# Fitting a minibinder to a catshark aggregation factor-like protein

A methionine on one of the target's strands meets both leucine and glutamate side chains of the starting minibinder, a 67-residue protein. The target is hemagglutinin/amebocyte aggregation factor-like isoform X1 from Scyliorhinus torazame, possibly just one domain of it.

Target sequence: MPGVRVVGLFLCVLLARQGAPFDDPEKRWLIEDSIGMSYVCPRGGSISVIVSQLSNITRDRVWDFACKASFRGIINCSWSDYVNNYDEGVHFSCPSESLISGVQNMRSLTHKQRKWKFQCCGRFSVCFANCVWTQYVNRADEYFSWLVPGDFYLVGIGSSNGEVSALHQWQYRYCVMFPTVMPVI

Starting binder: MLELPDGRLYTYEEAEAIRDALRDALGDDSAYSFQFLLKLDDEGRERVAAIRVYGPADPEAIARARR

A model of the two together, with the target as the first chain:
Amino acid sequence: MPGVRVVGLFLCVLLARQGAPFDDPEKRWLIEDSIGMSYVCPRGGSISVIVSQLSNITRDRVWDFACKASFRGIINCSWSDYVNNYDEGVHFSCPSESLISGVQNMRSLTHKQRKWKFQCCGRFSVCFANCVWTQYVNRADEYFSWLVPGDFYLVGIGSSNGEVSALHQWQYRYCVMFPTVMPVI
Amino acid sequence: MLELPDGRLYTYEEAEAIRDALRDALGDDSAYSFQFLLKLDDEGRERVAAIRVYGPADPEAIARARR
Repeated sequence: MPGVRVVGLFLCVLLARQGAPFDDPEKRWLIEDSIGMSYVCPRGGSISVIVSQLSNITRDRVWDFACKASFRGIINCSWSDYVNNYDEGVHFSCPSESLISGVQNMRSLTHKQRKWKFQCCGRFSVCFANCVWTQYVNRADEYFSWLVPGDFYLVGIGSSNGEVSALHQWQYRYCVMFPTVMPVI
Repeated sequence: MLELPDGRLYTYEEAEAIRDALRDALGDDSAYSFQFLLKLDDEGRERVAAIRVYGPADPEAIARARR
């Protein structure tokens, strides 16, 4: 890596250890006073595991994620705008032909409410169909670990509404990946 | 994490450039995920306070990334 381009190495070195998915989600919030996080999968991956709990320290919900390989070759990725206001739940699906490969949230400074946005990635050669929304996977203050079913891909995320986002219940939308270009007959 | 930054904040563009450079140095493989930890600056704008990298412990890839 060019030396001048690696200014952030001091920034990164704090946490440059092997990925430990399903580690204590509190570790995702190690920097003092951070109010948000942005997580992206490896190139060509998609979110496949979502872990969350109510922090005993902050009394707010914290998050951890893991990924699976999903695409080969060139992909196109873009971030959505924030998909909800602080006082709203989440109801989001990536545009057609894309899946969720990144997650970002920010907490309100005055309330324990969060706004979310997502990175959607896709290729012209694939599409997503045969989609299912889960039921809520957690009770309000419950720890949960949710895995995308085998052979499916995460496309959407939803939550209950409520004043306290730490008490929200979460549900997920997953789909089957299909090729969109068939050989000419 | 022994030598935490003095609170320097980066724009998304700066942080993304660092992430892309790290990806290139780590060998442009599909094994590394990245996390930004976010804060607001004095003007209420979103900024990146830390970048974390998760992936295999490959000494040669890590050495390239540090250069």

All structures and effects on binding here come from computation, not experiment. Each mutant is built on and compared with the baseline, the best design so far. Substitutions are always in the binder.

## 1. E46N/R67L

Binder Glu46, on strand 3, hydrogen-bonds to target Tyr82, packs against Met106 and forms a salt bridge with Lys115. The binder's terminal Arg67 has no steady contact. Is E46N/R67L neutral for predicted binding?

Prediction: No, it is highly detrimental. No reliable complex emerges. Asparagine is shorter and uncharged, so it may forfeit glutamate's polar contacts, though R67L could contribute.

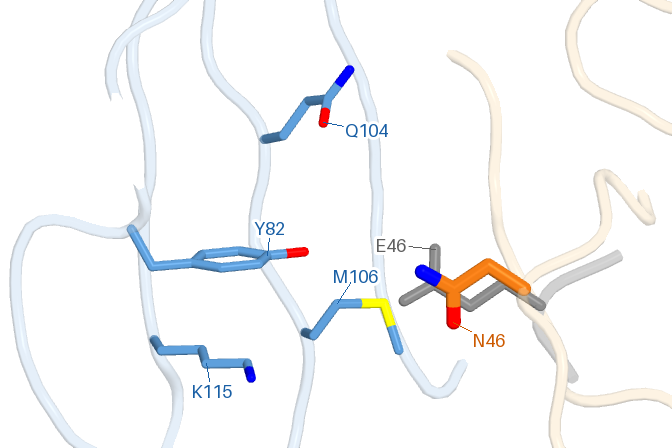
E46N near target Tyr82, Met106 and Lys115, with the old side chain gray, the new one orange and target residues blue. Each close-up shows one of several predicted models, with close polar atoms joined by dashes; the text follows the consensus of the predictions, so the two can differ.

## 2. L22Y/L38H

Binder Leu22, in helix 1, has no steady contact. Leu38, on strand 2, makes backbone hydrogen bonds with target Ile35 and Gly36 and packs against Gly36, Met37, Gln104 and Met106. Estimate whether L22Y/L38H improves, impairs or maintains binding.

Prediction: Likely impairs. His38 hydrogen-bonds to target Ser38 but leaves Met106, while Tyr22 finds no steady partner. The binder shifts, losing its backbone pairing with target Val40. A polar ring may suit this site less than leucine.

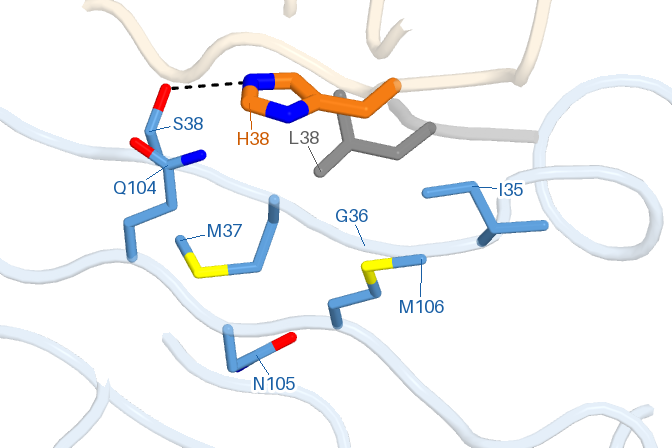
L38H beside target Gly36, Ser38 and Met106.

## 3. M1I/R19W/L38Y

Binder Met1 grazes target Val13, and Arg19, in helix 1, grazes target Val40. Binder Leu38 lies against target Met37 and Met106. Should M1I/R19W/L38Y bind less or more avidly than the baseline?

Prediction: Far less avidly. The binder has no dependable placement. Tyrosine may be too bulky for leucine's niche, but the other substitutions cannot be cleared.

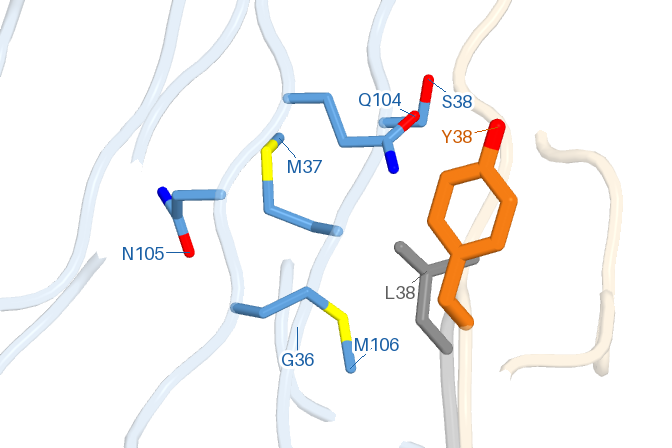
L38Y overlaid on the baseline near target Met37, Gln104 and Met106.

## 4. S33K/L38I

Binder Ser33, on strand 2, hydrogen-bonds to target Tyr39 and packs against it, Cys41 and Pro42. Binder Leu38 covers target Gly36 and Met106. Is S33K/L38I neutral in the model?

Prediction: No, it is detrimental. Ile38 keeps leucine's contacts. Lys33 gains a salt bridge with target Asp64 but gives up the Tyr39 hydrogen bond, and the shifted binder loses its pairing with Val40. A long side chain at 33 may disturb strand alignment, as might isoleucine's different branching.

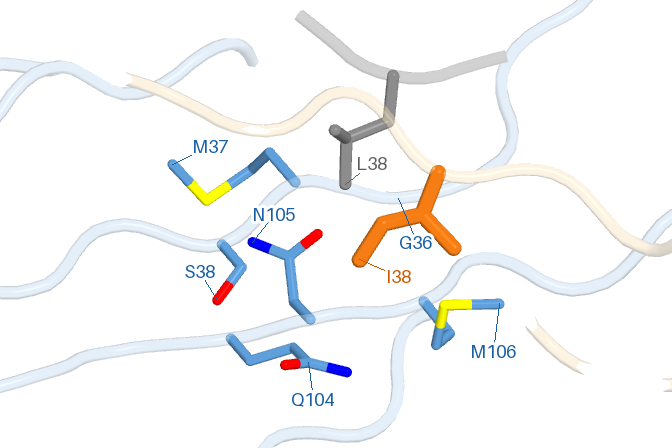
L38I among target Gly36, Met37 and Met106.

## 5. Q35N/V53L

Binder Gln35, on strand 2, packs against target Met37. Binder Val53, on strand 3, has no steady contact. Estimate whether Q35N/V53L improves, impairs or maintains binding.

Prediction: Likely improves, making this the baseline. Asn35 packs against target Met37 and Tyr39, while Leu53 has no steady partner. The binder shifts, bringing its Leu2 onto target Leu15. Better overall seating may explain the gain, which neither substitution can claim alone.

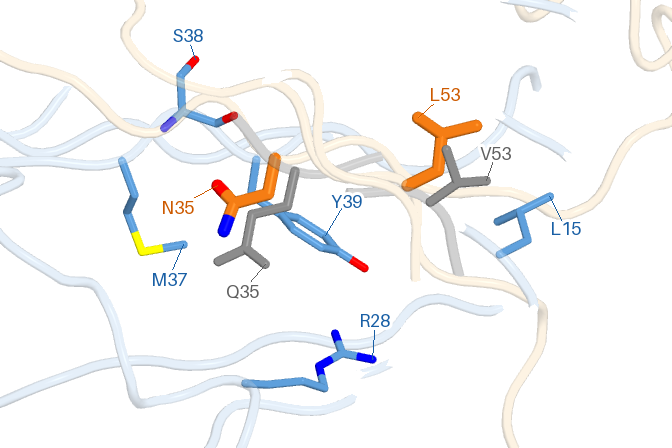
Q35N/V53L with target Leu15, Met37 and Tyr39.

## 6. E46D/Y54H/P59Q

Binder Glu46 engages target Tyr82, Met106 and Lys115. Binder Tyr54, on strand 3, rests on target Arg28, and Pro59, in helix 2, on target Val49. Would you expect E46D/Y54H/P59Q to bind less or more avidly?

Prediction: Less avidly. Asp46 keeps only Met106. His54 and Gln59 hydrogen-bond to target Arg28 and the Cys67 backbone respectively, but the binder shifts and its Arg66 loses contacts. Aspartate retains the charge, so reach may matter at 46.

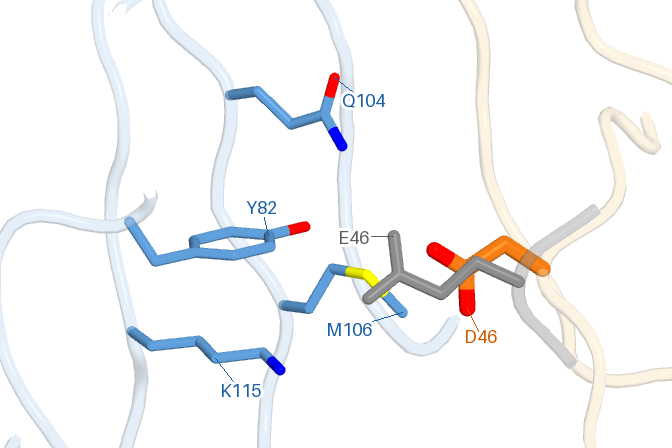
E46D near target Tyr82, Met106 and Lys115.

## 7. Y12M/R23W

In binder helix 1, Tyr12 hydrogen-bonds to target Gln104. Binder Arg23 hydrogen-bonds to the target's Cys41 backbone and sits near its Arg43. Is Y12M/R23W neutral for computed binding?

Prediction: No, it is beneficial, and becomes the baseline. Trp23 packs against target Val40, Pro42 and Arg43, while Met12 only brushes Ser38 and Gln104. Trading charge repulsion for a broad ring plausibly helps, although R23W is not tested alone.

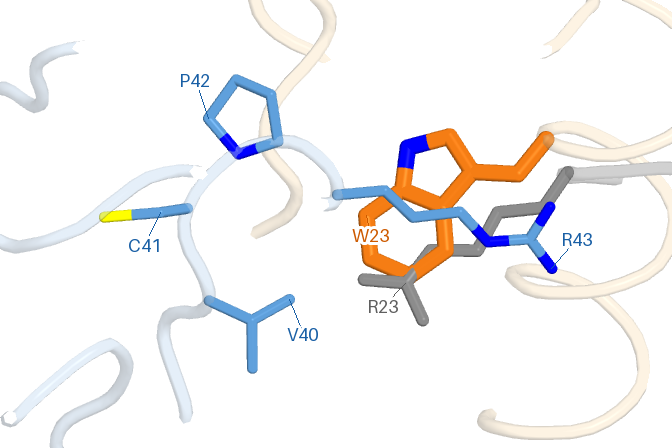
R23W beside target Val40, Pro42 and Arg43.

## 8. A31E/Y32V

In a binder loop, Ala31 brushes target Pro42 and Tyr32 packs against target Phe22. Estimate whether A31E/Y32V improves, impairs or maintains binding.

Prediction: Likely maintains, so the baseline stays. Both new residues only skim target Pro42, with Val32 also near Cys41. Binder Asp28 gains a salt bridge with target Arg43, perhaps offsetting contacts lost by the binder's N-terminal residues.

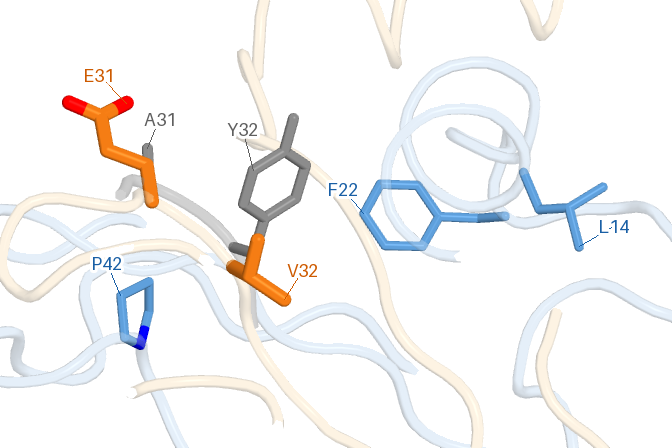
A31E/Y32V with target Phe22 and Pro42.

## 9. L37E/K39E

On binder strand 2, Leu37 packs against target Ser34 and Lys39 grazes target Ile35. Should L37E/K39E bind less or more avidly than the baseline?

Prediction: About equally avidly, and it is not kept. Both glutamates touch the target only lightly. These side chains probably lie at the interface's margin, where water can accommodate their charge.

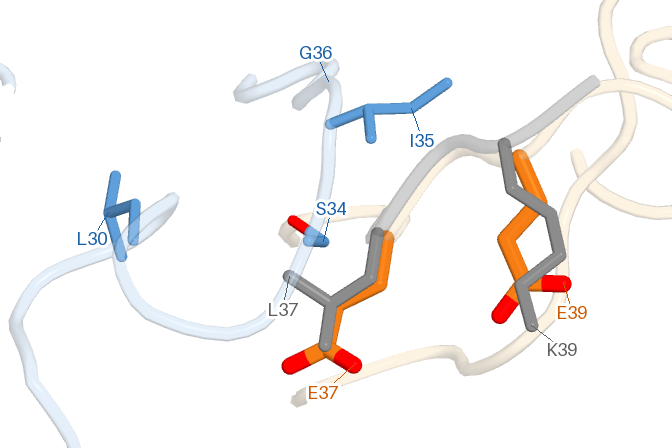
L37E/K39E near target Ser34, Ile35 and Gly36.

## 10. F36Y/L37F

Binder Phe36 pairs its backbone with target Ser38 and packs against it. Binder Leu37 rests on target Ser34. Is F36Y/L37F predicted to be neutral?

Prediction: No, it is strongly detrimental. Tyr36 preserves the old contacts, while Phe37 reaches target Trp29, Leu30 and Ile31. The binder shifts off target Phe10 and Leu11. The ring at 37 may gain local packing at the expense of overall fit, though the hydroxyl at 36 could also interfere.

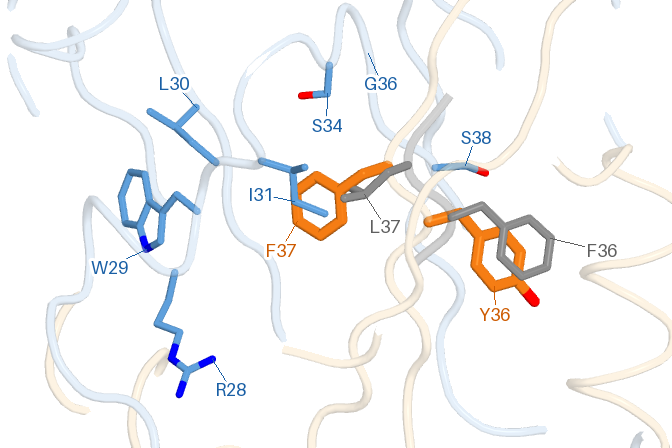
F36Y/L37F with target Trp29, Leu30, Ile31 and Ser38.

## 11. W23F/P59V

Binder Trp23 covers target Val40, Pro42 and Arg43, and binder Pro59 packs against target Val49 and Ala66. Estimate whether W23F/P59V improves, impairs or maintains binding.

Prediction: Likely impairs, greatly. The binder docks differently, with Phe23 on target Ala69 and Val59 on Val49. The smaller ring may fail to anchor helix 1, or removing proline may alter helix 2.

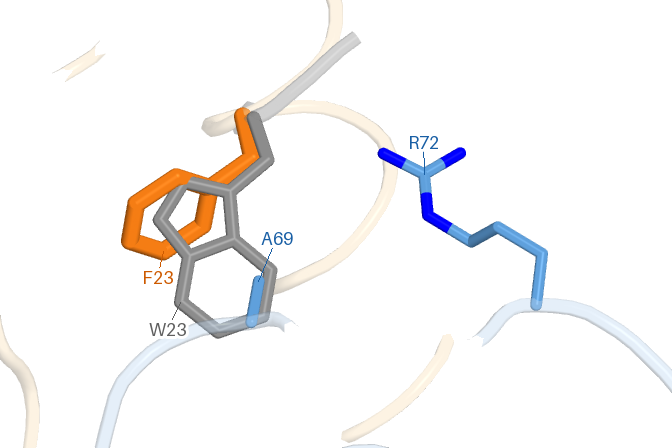
W23F near target Ala69 and Arg72, with the baseline binder overlaid on the mutant.

## 12. L38N/Y54E

Binder Leu38 nestles among target Gly36, Met37, Ser38, Gln104 and Met106. Binder Tyr54 lies on target Arg28 and Leu30. Would you expect L38N/Y54E to bind less or more avidly?

Prediction: Much less avidly. The model settles on no trustworthy arrangement. Both substitutions replace packing surface with smaller polar groups, and either could be responsible.

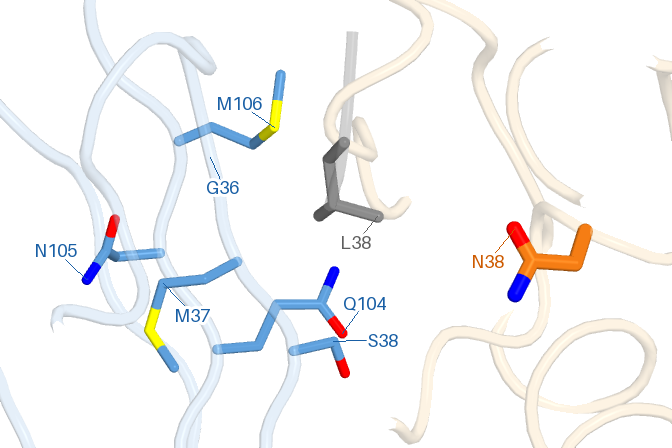
L38N overlaid on the baseline near target Gly36, Met37 and Met106.

## 13. Y32V/F34L/Y54R

Binder Tyr32 touches target Phe22, binder Phe34 pairs its backbone with target Val40, and binder Tyr54 packs against target Arg28 and Leu30. Is Y32V/F34L/Y54R neutral for modelled binding?

Prediction: No, it is very detrimental. Val32 grazes target Pro42, Leu34 keeps the pairing, and Arg54 swaps its packing for a salt bridge with target Asp64. Y32V is tolerated in mutant 8, which points toward the rings lost at 34 or 54.

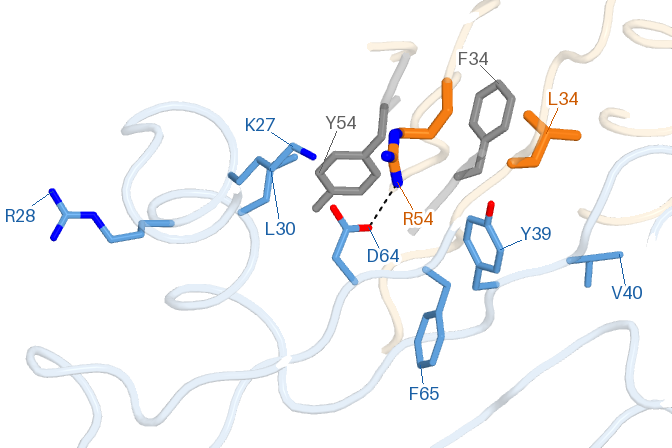
F34L/Y54R with target Arg28, Leu30, Val40 and Asp64.

## 14. P5D/A31E/Y32V

In the binder's loops, Pro5 packs against target Leu9, Ala31 brushes target Pro42 and Tyr32 touches target Phe22. Estimate whether P5D/A31E/Y32V improves, impairs or maintains binding.

Prediction: Likely improves, and this becomes the baseline. Glu31 and Val32 again make only light contact. Only P5D distinguishes this from mutant 8, so it appears to supply the gain, yet Asp5 has no steady partner. The effect may be indirect: binder Leu22 now meets target Leu14, and binder Arg52 forms a salt bridge with target Asp33.

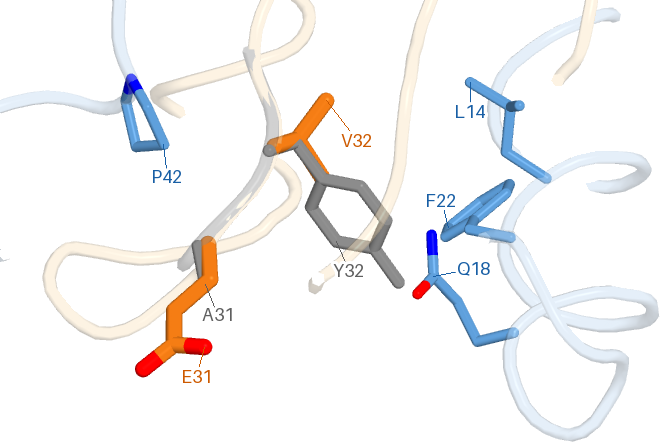
A31E/Y32V with target Leu14, Phe22 and Pro42.

## 15. L37Y/L38F/E46Q

Binder Leu37 skims the target's Leu30 loop, and binder Leu38 packs against target Gly36 and Met106. Binder Glu46 hydrogen-bonds to target Tyr82 and Gln104. Should L37Y/L38F/E46Q bind less or more avidly?

Prediction: Far less avidly. Tyr37 reaches target Ile31 and Met37. Phe38 adds backbone bonds but leaves Met106, and Gln46 keeps only Met106. Binder Asn35 also loses its hydrogen bonds. Bulky rings and a missing carboxylate may each contribute.

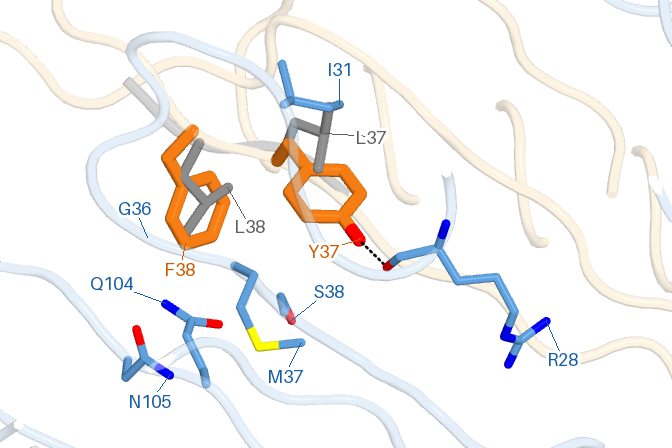
L37Y/L38F with target Ile31, Gly36, Met37 and Gln104.

## 16. L2F/R8L/L38A

Binder Leu2, on strand 1, packs against target Leu14 and Arg17, and binder Arg8 grazes target Gly3. Binder Leu38 sits against target Met37 and Met106. Is L2F/R8L/L38A computed to be neutral?

Prediction: No, it is severely detrimental. No credible docking results. Alanine probably leaves leucine's niche underfilled, although the other substitutions may share the blame.

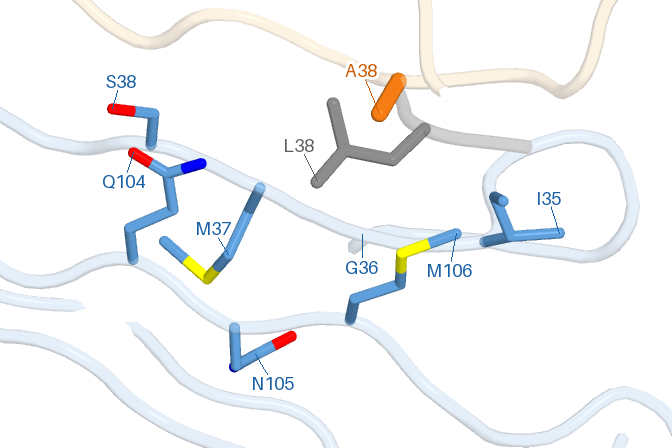
L38A near target Gly36, Met37 and Met106.

## 17. E16Q/I18L/R19Y

In binder helix 1, Glu16 grazes target Trp79, Ile18 packs against target Val7, and Arg19 brushes target Val40. Estimate whether E16Q/I18L/R19Y improves, impairs or maintains binding.

Prediction: Likely impairs, greatly. The binder adopts another orientation, with Gln16 on target Pro42 and Arg43, Tyr19 on Pro42 and Ala69, and Leu18 without a steady partner. These contacts do not reveal which substitution causes the move.

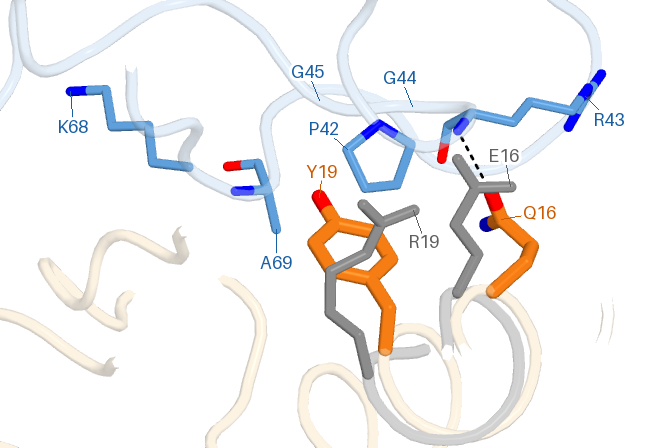
E16Q/R19Y near target Pro42, Arg43 and Ala69, with the baseline binder overlaid on the mutant.

## What this target wants

The best design is mutant 14, carrying P5D/Y12M/R23W/A31E/Y32V/Q35N/V53L. Its predicted binding is far better than the starting design's, and its interface is modelled with confidence.

Final binder: MLELDDGRLYTMEEAEAIRDALWDALGDDSEVSFNFLLKLDDEGRERVAAIRLYGPADPEAIARARR

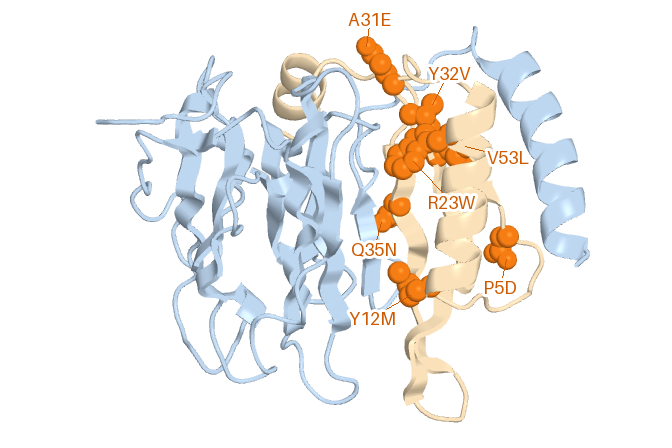
The final complex, with the target pale blue, the binder pale orange and side chains that differ from the start as orange spheres.

The predictions favor a binder strand whose positions 34, 36 and 38 pair with the backbone of target Val40, Ser38 and Gly36. Along it, they favor a small hydrogen-bonding Ser33 against target Tyr39, Asn35 bonding to the target backbone, and a medium-sized hydrophobic Leu38 against target Met106. Nearby, binder Glu46 offers the length and carboxylate to engage target Tyr82 and Gln104. Every mutant altering 38 or 46 fares worse, though always with accompanying substitutions.

Around this core, the models favor a broad Trp23 over target Val40, Pro42 and Arg43, and an aromatic Tyr54 on target Leu30. Binder Leu2, Leu4, Ile18, Leu22 and Leu53 supply hydrophobic cover for the target helix bearing Val7, Phe10, Leu11 and Leu14. Binder Arg52 and Arg66 complement target Asp33 and Asp64.

Binder positions 31, 37 and 39 appear to tolerate glutamate, and Asp5 seems to help indirectly. The predictions argue against rings at 37 or 38, small or polar residues at 38, shortening or neutralizing Glu46, and gaining a local salt bridge or hydrogen bond at the cost of the binder's overall seating.